The surface covered by this nanobody lay on a Pseudomonadota protein annotated as containing a thiamine pyrophosphate enzyme N-terminal TPP-binding domain. It spanned strands, helices and adjoining loops, mixing aliphatic side chains, prolines and glycines with polar and charged groups.

Target sequence: MHWIQVIIGPLETLTAARRELPAAVVCPLRQGFALIPITDEVEAALRVRGDQALAVRPHSGEMAVGVARLAAELSEAGPIVYAATYIHGGTGGQDAIAWLGGQVVINLGDDEDAMSPWPDSPISRVLRHIGVVAAEGEDEFDALGLGSHRSNEAWAKEAALDGAQGG

Starting nanobody: QVQLQESGGGLVQAGGSLRLSCAVSGIIFSPALMYWYRQAPGKQRELVAIINIKDEPLYADSAKGRFTISRDNTKNTVYLQMDNLKPEDTAVYYCNAFIAKTLYWGQGTQVTVSS

A model of the two together, with the target as the first chain:
């Protein structure tokens, strides 16, 4: 099972975002990127902020309330990607949305019950457009290391252990 | 110091063409993304086109079939060829570049299409 909902962006941008969203944990990826897993704690914090709804939706899944506003705001400093996987037993799909300069610039997703073939998953295609580099035989999902954990909670738990060590 | 220099805007009659250029200077690394936004008076900014470092374009619906984005990585320059221009294309066109994890905005160039 692979079930994540994350915000991906430049490491410095996401690290700075913690000032206004202390529930967020920032997980380093490769190539100068990082992710924030949209845990229950992050989702609750976004809901309390009283966000206005932005008119953008993923193709097949549901994006947590307030994520679109957060992504748009952060994207003034660089590209921001919402990425979601809904994979169980080799079936399901993906959604990916990118913001740049406060605007949605790409919104890709699998059709219901029709996963895109490797290496052209929605997440890999969006990451490719924002300049992620994949080696021969690799897609951009793997190039960033997104496969290291299969859930938001696993991502957040690893980052919390690293943060506790750094102090 | 990074600078974006836009050019090619101006006044053109409906049905005409313009080519916008945006040259990026003061950089060590080539831009990962280069793109154009536009903003008409009283309207929100809207995306026109994006091009990545591999020359793969993405177009907004309003631009498809009439506009072509391209880049020259040896000159770090992005171009927007605009054909069959219409009065509704009148706007300030902004060049933007994503370079070494930082987003830079140009100052904009005015495009005015008369009927």
């Amino acid at each position: 099972m692979h079930w994540i909902q994350v915000i991906i962006g430049p490491l410095e941008t996401l690290t700075a975002a913690r000032r206004e969203l202390p529930a967020a944990v920032v997980c380093p990826l490769r190539q100068g990127f990082a992710l924030i897993p949209i845990t229950d704690e992050v989702e609750a914090a976004l809901r309390v902020r009283g966000d206005q709804a932005l008119a953008v939706r993923p193709h097949s899944g549901e994006m947590a309330v307030g994520v679109a506003r957060l992504a748009a705001e952060l994207s003034e400093a660089g590209p921001i990607v919402y990425a979601a996987t809904y994979i169980h037993g080799g079936t399901g799909g993906q959604d990916a949305i990118a913001w740049l300069g406060g605007q949605v610039v790409i919104n890709l997703g699998d059709d219901e019950d029709a996963m895109s073939p490797w290496p052209d998953s929605p997440i890999s295609r969006v990451l490719r457009h924002i300049g992620v580099v994949a080696a021969e035989g690799e897609d951009e999902f793997d190039a960033l290391g997104l496969g290291s954990h299969r859930s938001n909670e696993a991502w957040a738990k690893e980052a919390a252990l690293d943060g506790a060590q750094g102090g | 110091q990074v600078q974006l220099q836009e050019s090619g805007g101006g006044l053109v009659q409906a049905g005409g063409s313009l080519r916008l250029s945006c040259a990026v200077s003061g950089i060590i690394f080539s831009p990962a993304l280069m793109y154009w936004y536009r903003q008409a008076p009283g309207k929100q900014r809207e995306l026109v086109a994006i091009i990545n470092i591999k020359d793969e374009p993405l177009y907004a619906d309003s631009a498809k079939g009439r506009f072509t984005i391209s880049r020259d990585n040896t000159k770090n320059t992005v171009y927007l060829q605009m054909d069959n221009l219409k009065p509704e294309d009148t706007a300030v066109y902004y060049c933007n570049a994503f370079i070494a994890k930082t987003l830079y905005w140009g100052q904009g160039t005015q495009v005015t299409v008369s009927s």

Residues are numbered sequentially along each chain, without an antibody numbering scheme. At the start, the binder's CDR1 lay against target Leu100 and Ile130, CDR2 against Val105, Ile106 and His129, and CDR3 against Pro10, Gly32, Gly78, Pro79 and Leu100. Each trial was compared with the working design, the best obtained up to that point. All structures and binding effects here were computed, and only experiments could confirm them.

## Trial 1: Phe98Tyr + Leu103Lys

The paired CDR3 changes Phe98Tyr + Leu103Lys were computed to be unfavorable. Phe98 had rested against target Pro10, Gly78 and Pro79, and Leu103 against target Leu100, but the variant could not be placed reliably. Adding polarity at these largely nonpolar contacts may have been costly, though neither change could be blamed individually.

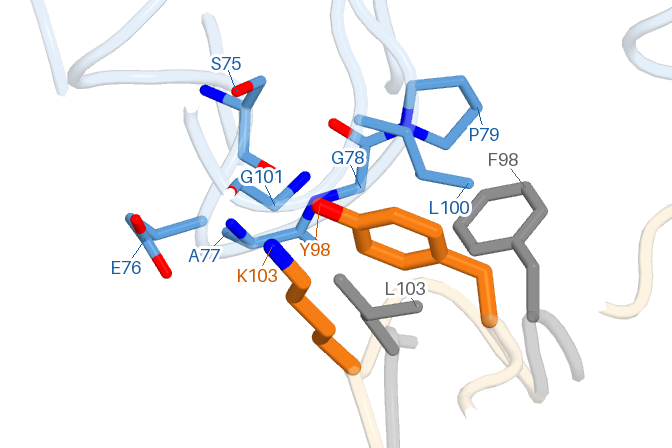
Phe98Tyr + Leu103Lys laid onto the earlier design's pose, with old side chains gray, new ones orange, and target residues including Gly78, Pro79 and Leu100 blue. Here and below, any dashes link polar atoms that lie close in one sampled model; only those that persist from model to model count as bonds in the text.

## Trial 2: Pro57Asp

Pro57Asp, in CDR2, had a negative predicted effect. The proline had only grazed target His129, and no dependable binding arrangement emerged for the variant. Proline restricts the backbone, so its role may have been to shape the loop.

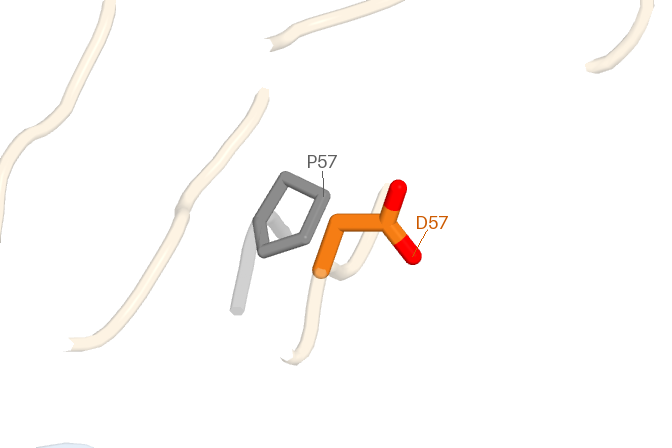
Pro57Asp, with no target residue near enough to be drawn.

## Trial 3: Leu33Val

Shortening a CDR1 side chain through Leu33Val was computed to be favorable, and the variant became the working design. Leucine had touched target Leu100 and Ile130, whereas valine met His129 and Ile130. Binder Tyr35 gained a hydrogen bond to the backbone of target His129, while binder Ile50 and Asn52 reached target His129 and Arg128, respectively. The smaller residue probably let its neighbors settle against this helix.

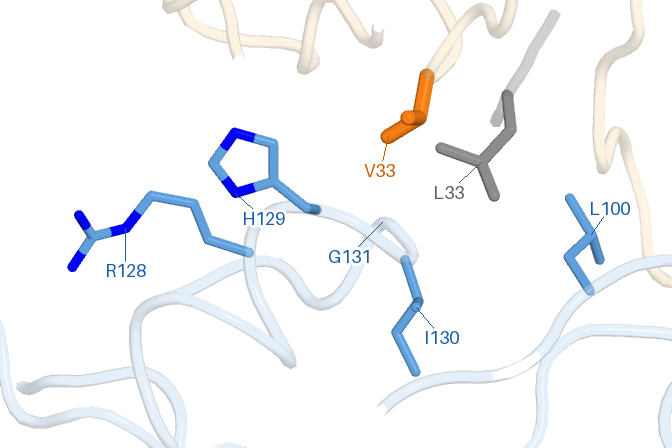
Leu33Val beside target Leu100, His129 and Ile130.

## Trial 4: Leu58Ile

The predicted effect of Leu58Ile in CDR2 was neutral, and leucine was retained. Both isomers contacted target Ile106 and His129. The backbone of binder Glu56 gained a hydrogen bond to target His129, but binder Val33 lost touch with target Ile130, possibly an even exchange.

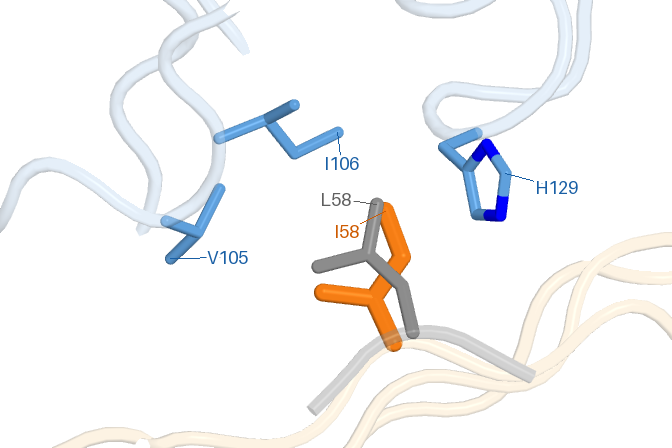
Leu58Ile with target Val105, Ile106 and His129.

## Trial 5: Leu103Tyr

Leu103Tyr, in CDR3, left predicted binding about the same and was not adopted. Tyrosine preserved the leucine's contacts with target Ala77 and Leu100, added Gly78, and hydrogen-bonded to the backbone of Ser75. However, the binder's framework residue Tyr37 lost its hydrogen bond to the backbone of target Leu100, which may have canceled the gain.

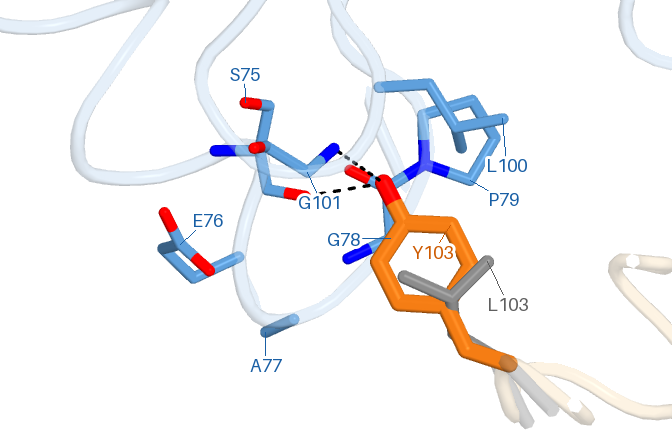
Leu103Tyr near target Ser75, Ala77, Gly78 and Leu100.

## Trial 6: Lys101Phe

For Lys101Phe, also in CDR3, the predicted effect was positive, and the change was carried forward. In the working design, lysine had made only marginal contact with target Glu12. Phenylalanine lay against target Pro10, Gly32 and Phe33. Proline and aromatic rings offer broad nonpolar faces, which likely suited another ring better than a flexible, charged chain.

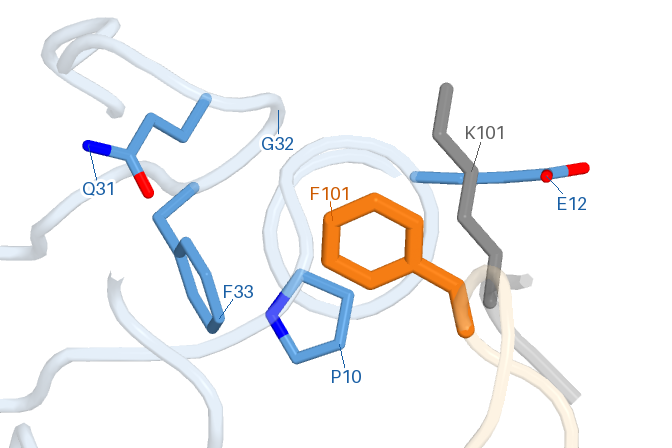
Lys101Phe with target Pro10, Glu12, Gly32 and Phe33.

## Trial 7: Tyr35Phe

Removing a CDR1 hydroxyl through Tyr35Phe was computed to be strongly unfavorable. The ring still met target Leu100, but the hydrogen bond to the backbone of target His129 disappeared. Binder Tyr37 and Leu58 also lost contacts with target Val105 and His129, respectively, and new contacts from binder Ile50 and Ile53 did not compensate. The hydroxyl appeared to help anchor the binder to the helix.

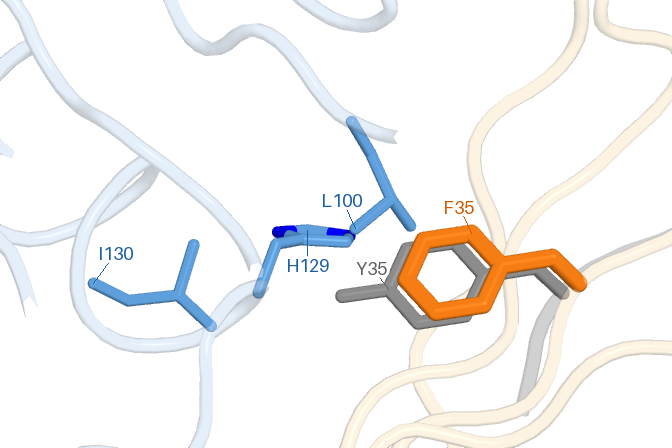
Tyr35Phe beside target Leu100, His129 and Ile130.

## Trial 8: Ile53Arg

The CDR2 change Ile53Arg gave a negative predicted effect. Arginine kept the isoleucine's contact with target Val133 and also touched Gly131, hydrogen-bonding to its backbone. The contacts alone did not explain the result, although partly withdrawing a charge from water can cost more than a hydrogen bond returns.

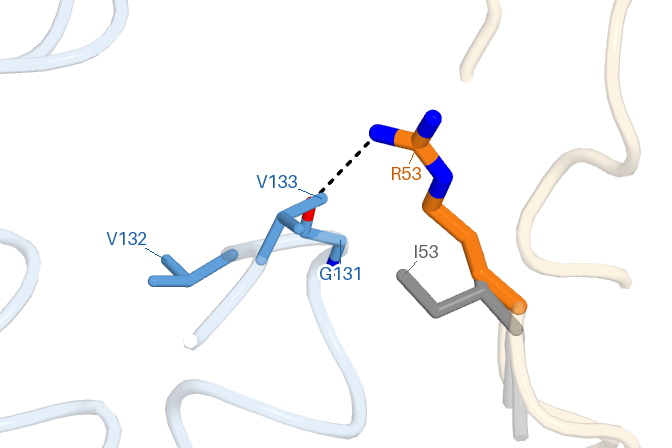
Ile53Arg with target Gly131, Val132 and Val133.

## Trial 9: Asn52Asp

Asn52Asp, which replaced a CDR2 amide with an acid, was computed to be unfavorable. Both residues lay against target Arg128 and His129, but only asparagine hydrogen-bonded to His129. Aspartate formed no salt bridge with the nearby arginine, so the penalty may have come from confining an unpaired charge at the interface.

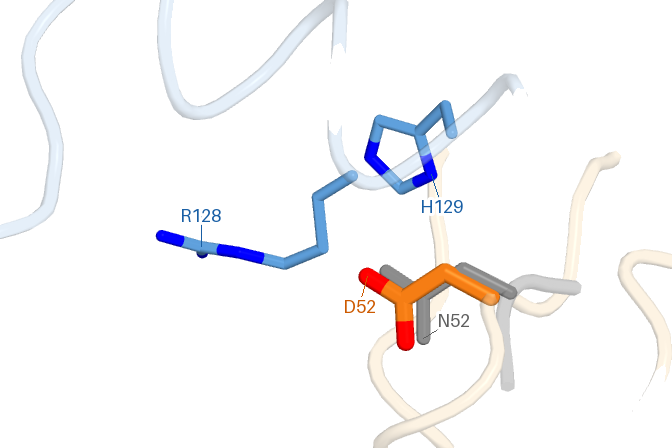
Asn52Asp next to target Arg128 and His129.

## Trial 10: Glu56Arg

Reversing a CDR2 charge with Glu56Arg had a strongly negative predicted effect. Glutamate had formed a salt bridge with target Arg128, and the variant's position on the target was left uncertain. Turning an attraction into repulsion between arginines was the likely cause.

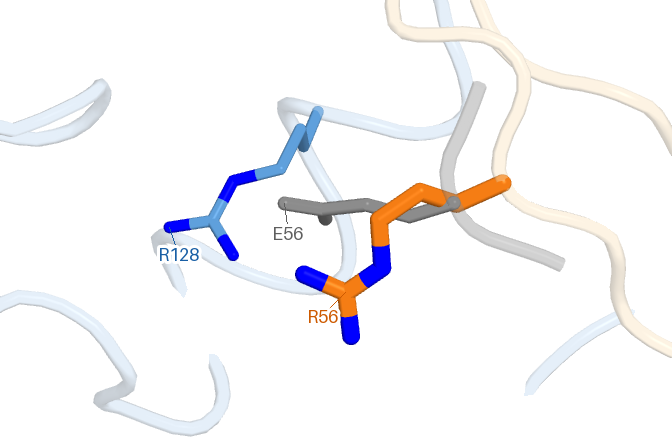
Glu56Arg and target Arg128.

## Trial 11: Leu103Arg

In CDR3, Leu103Arg was computed to be unfavorable. Arginine still touched target Leu100, but binder Tyr37 lost its packing against target Leu100 and Val105. Together with the tolerated tyrosine, this suggested a preference for an uncharged residue at binder position 103. The earlier lysine variant was consistent with that reading, though it carried a second change.

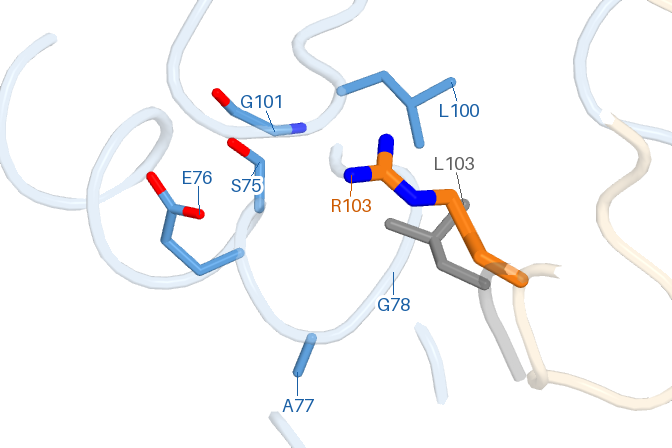
Leu103Arg near target Ala77, Gly78 and Leu100.

## Trial 12: Asn52Ser

Asn52Ser in CDR2 had a positive predicted effect and entered the working design. Serine stayed against target Arg128 and His129 without the asparagine's hydrogen bond, so losing that bond was unlikely to explain the aspartate result by itself. Binder Ile53 reached target Gly131, and binder Glu56 gained a salt bridge with target Arg125 while also nearing the like-charged Asp120. A small, neutral residue may have allowed the loop a closer fit.

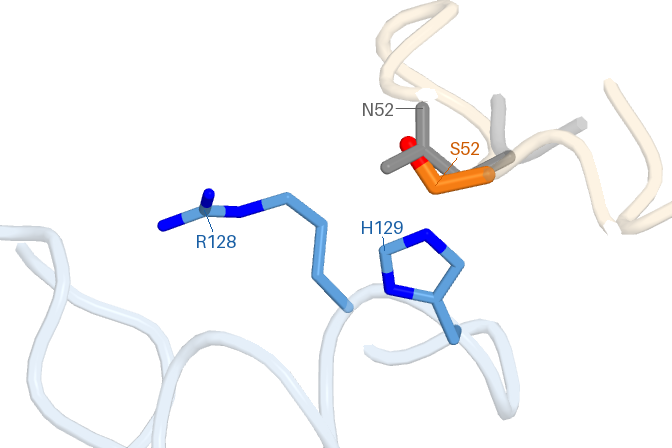
Asn52Ser next to target Arg128 and His129.

## Trial 13: Tyr35Gln

The predicted effect of Tyr35Gln in CDR1 was negative. Glutamine only brushed target Leu100 and did not reproduce the hydrogen bond to the His129 backbone, while binder Leu103 lost contact with target Ala77. Neither a polar group nor a ring alone had replaced tyrosine, suggesting that the site called for both.

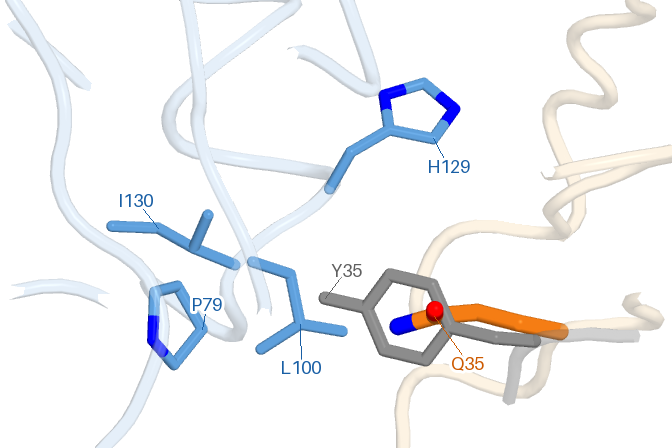
Tyr35Gln with target Pro79, Leu100, His129 and Ile130.

## Trial 14: Asn96Ser

Asn96Ser, at the base of CDR3, was computed to be essentially neutral, and asparagine stayed. Its faint contact with target Leu100 gave way to no persistent contact, and binder Leu103 lost touch with target Ala77 and Gly78. These contacts seemed to contribute little.

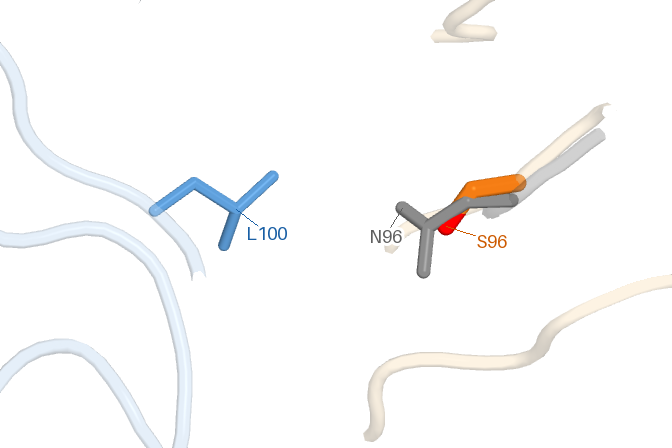
Asn96Ser and target Leu100.

## Trial 15: Asp55Gly + Phe98Leu

Together, Asp55Gly + Phe98Leu, in CDR2 and CDR3, were computed to be favorable, and both were kept. Binder position 55 had no lasting target contact before or after. Phe98 had touched target Gly78 and Pro79, whereas leucine met Pro79 and Ile130, and binder Phe101 now reached target Pro79 too. Binder Tyr37, Ile53 and Lys54 lost packing against target Leu100, Val133 and Arg128, respectively. A better nonpolar fit, a glycine easing the CDR2 turn, or both could have been responsible, since neither change was tried alone.

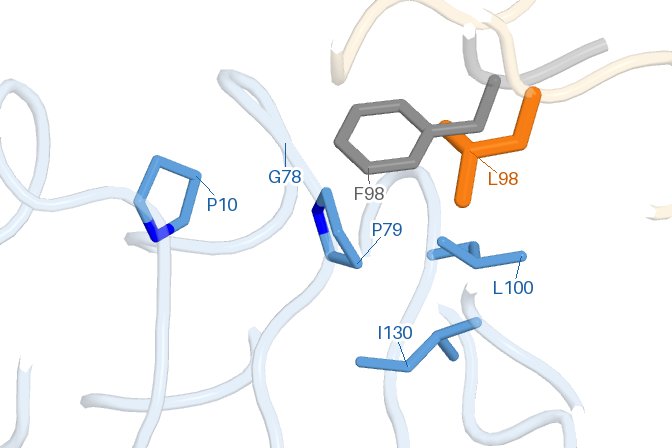
Phe98Leu among target Pro10, Gly78, Pro79, Leu100 and Ile130.

## The resulting design and the target's preferences

The best design overall combined Leu33Val + Asn52Ser + Asp55Gly + Phe98Leu + Lys101Phe and was computed to be far more favorable than the start.

Final nanobody: QVQLQESGGGLVQAGGSLRLSCAVSGIIFSPAVMYWYRQAPGKQRELVAIISIKGEPLYADSAKGRFTISRDNTKNTVYLQMDNLKPEDTAVYYCNALIAFTLYWGQGTQVTVSS

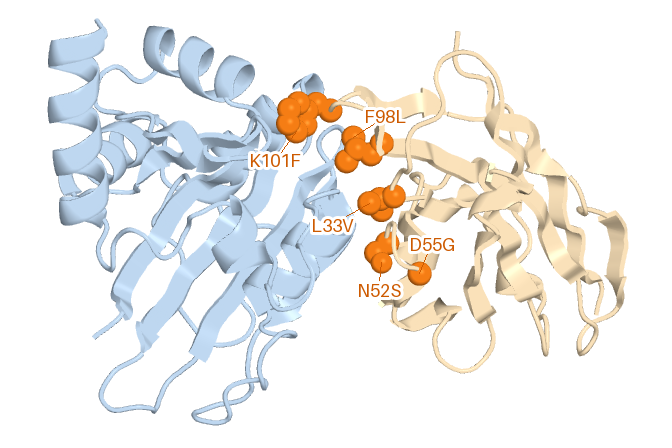
The whole final complex, with the target pale blue, the binder pale orange, and side chains that differ from the start as orange spheres.

The predictions favored a binder fitted closely to the target helix carrying Arg125, Arg128, His129 and Ile130. On the binder, this meant tyrosine at position 35 to link target Leu100 with the His129 backbone, and glutamate at 56 to pair with the arginines. A compact nonpolar residue at 33 and a small neutral one at 52 completed the fit, with an aliphatic side chain at 58 against target Ile106 and His129.

In CDR3, they favored nonpolar side chains: an aromatic ring at 101 against target Pro10, Gly32 and Phe33, and leucine or tyrosine at 103 against target Leu100. Leucine at binder position 98 was supported only in combination with glycine at 55. The predictions argued against replacing binder Tyr35, reversing the charge at 56, or introducing aspartate at 52 or 57 or arginine at 53 or 103. An added hydrogen bond was not by itself enough to improve predicted binding.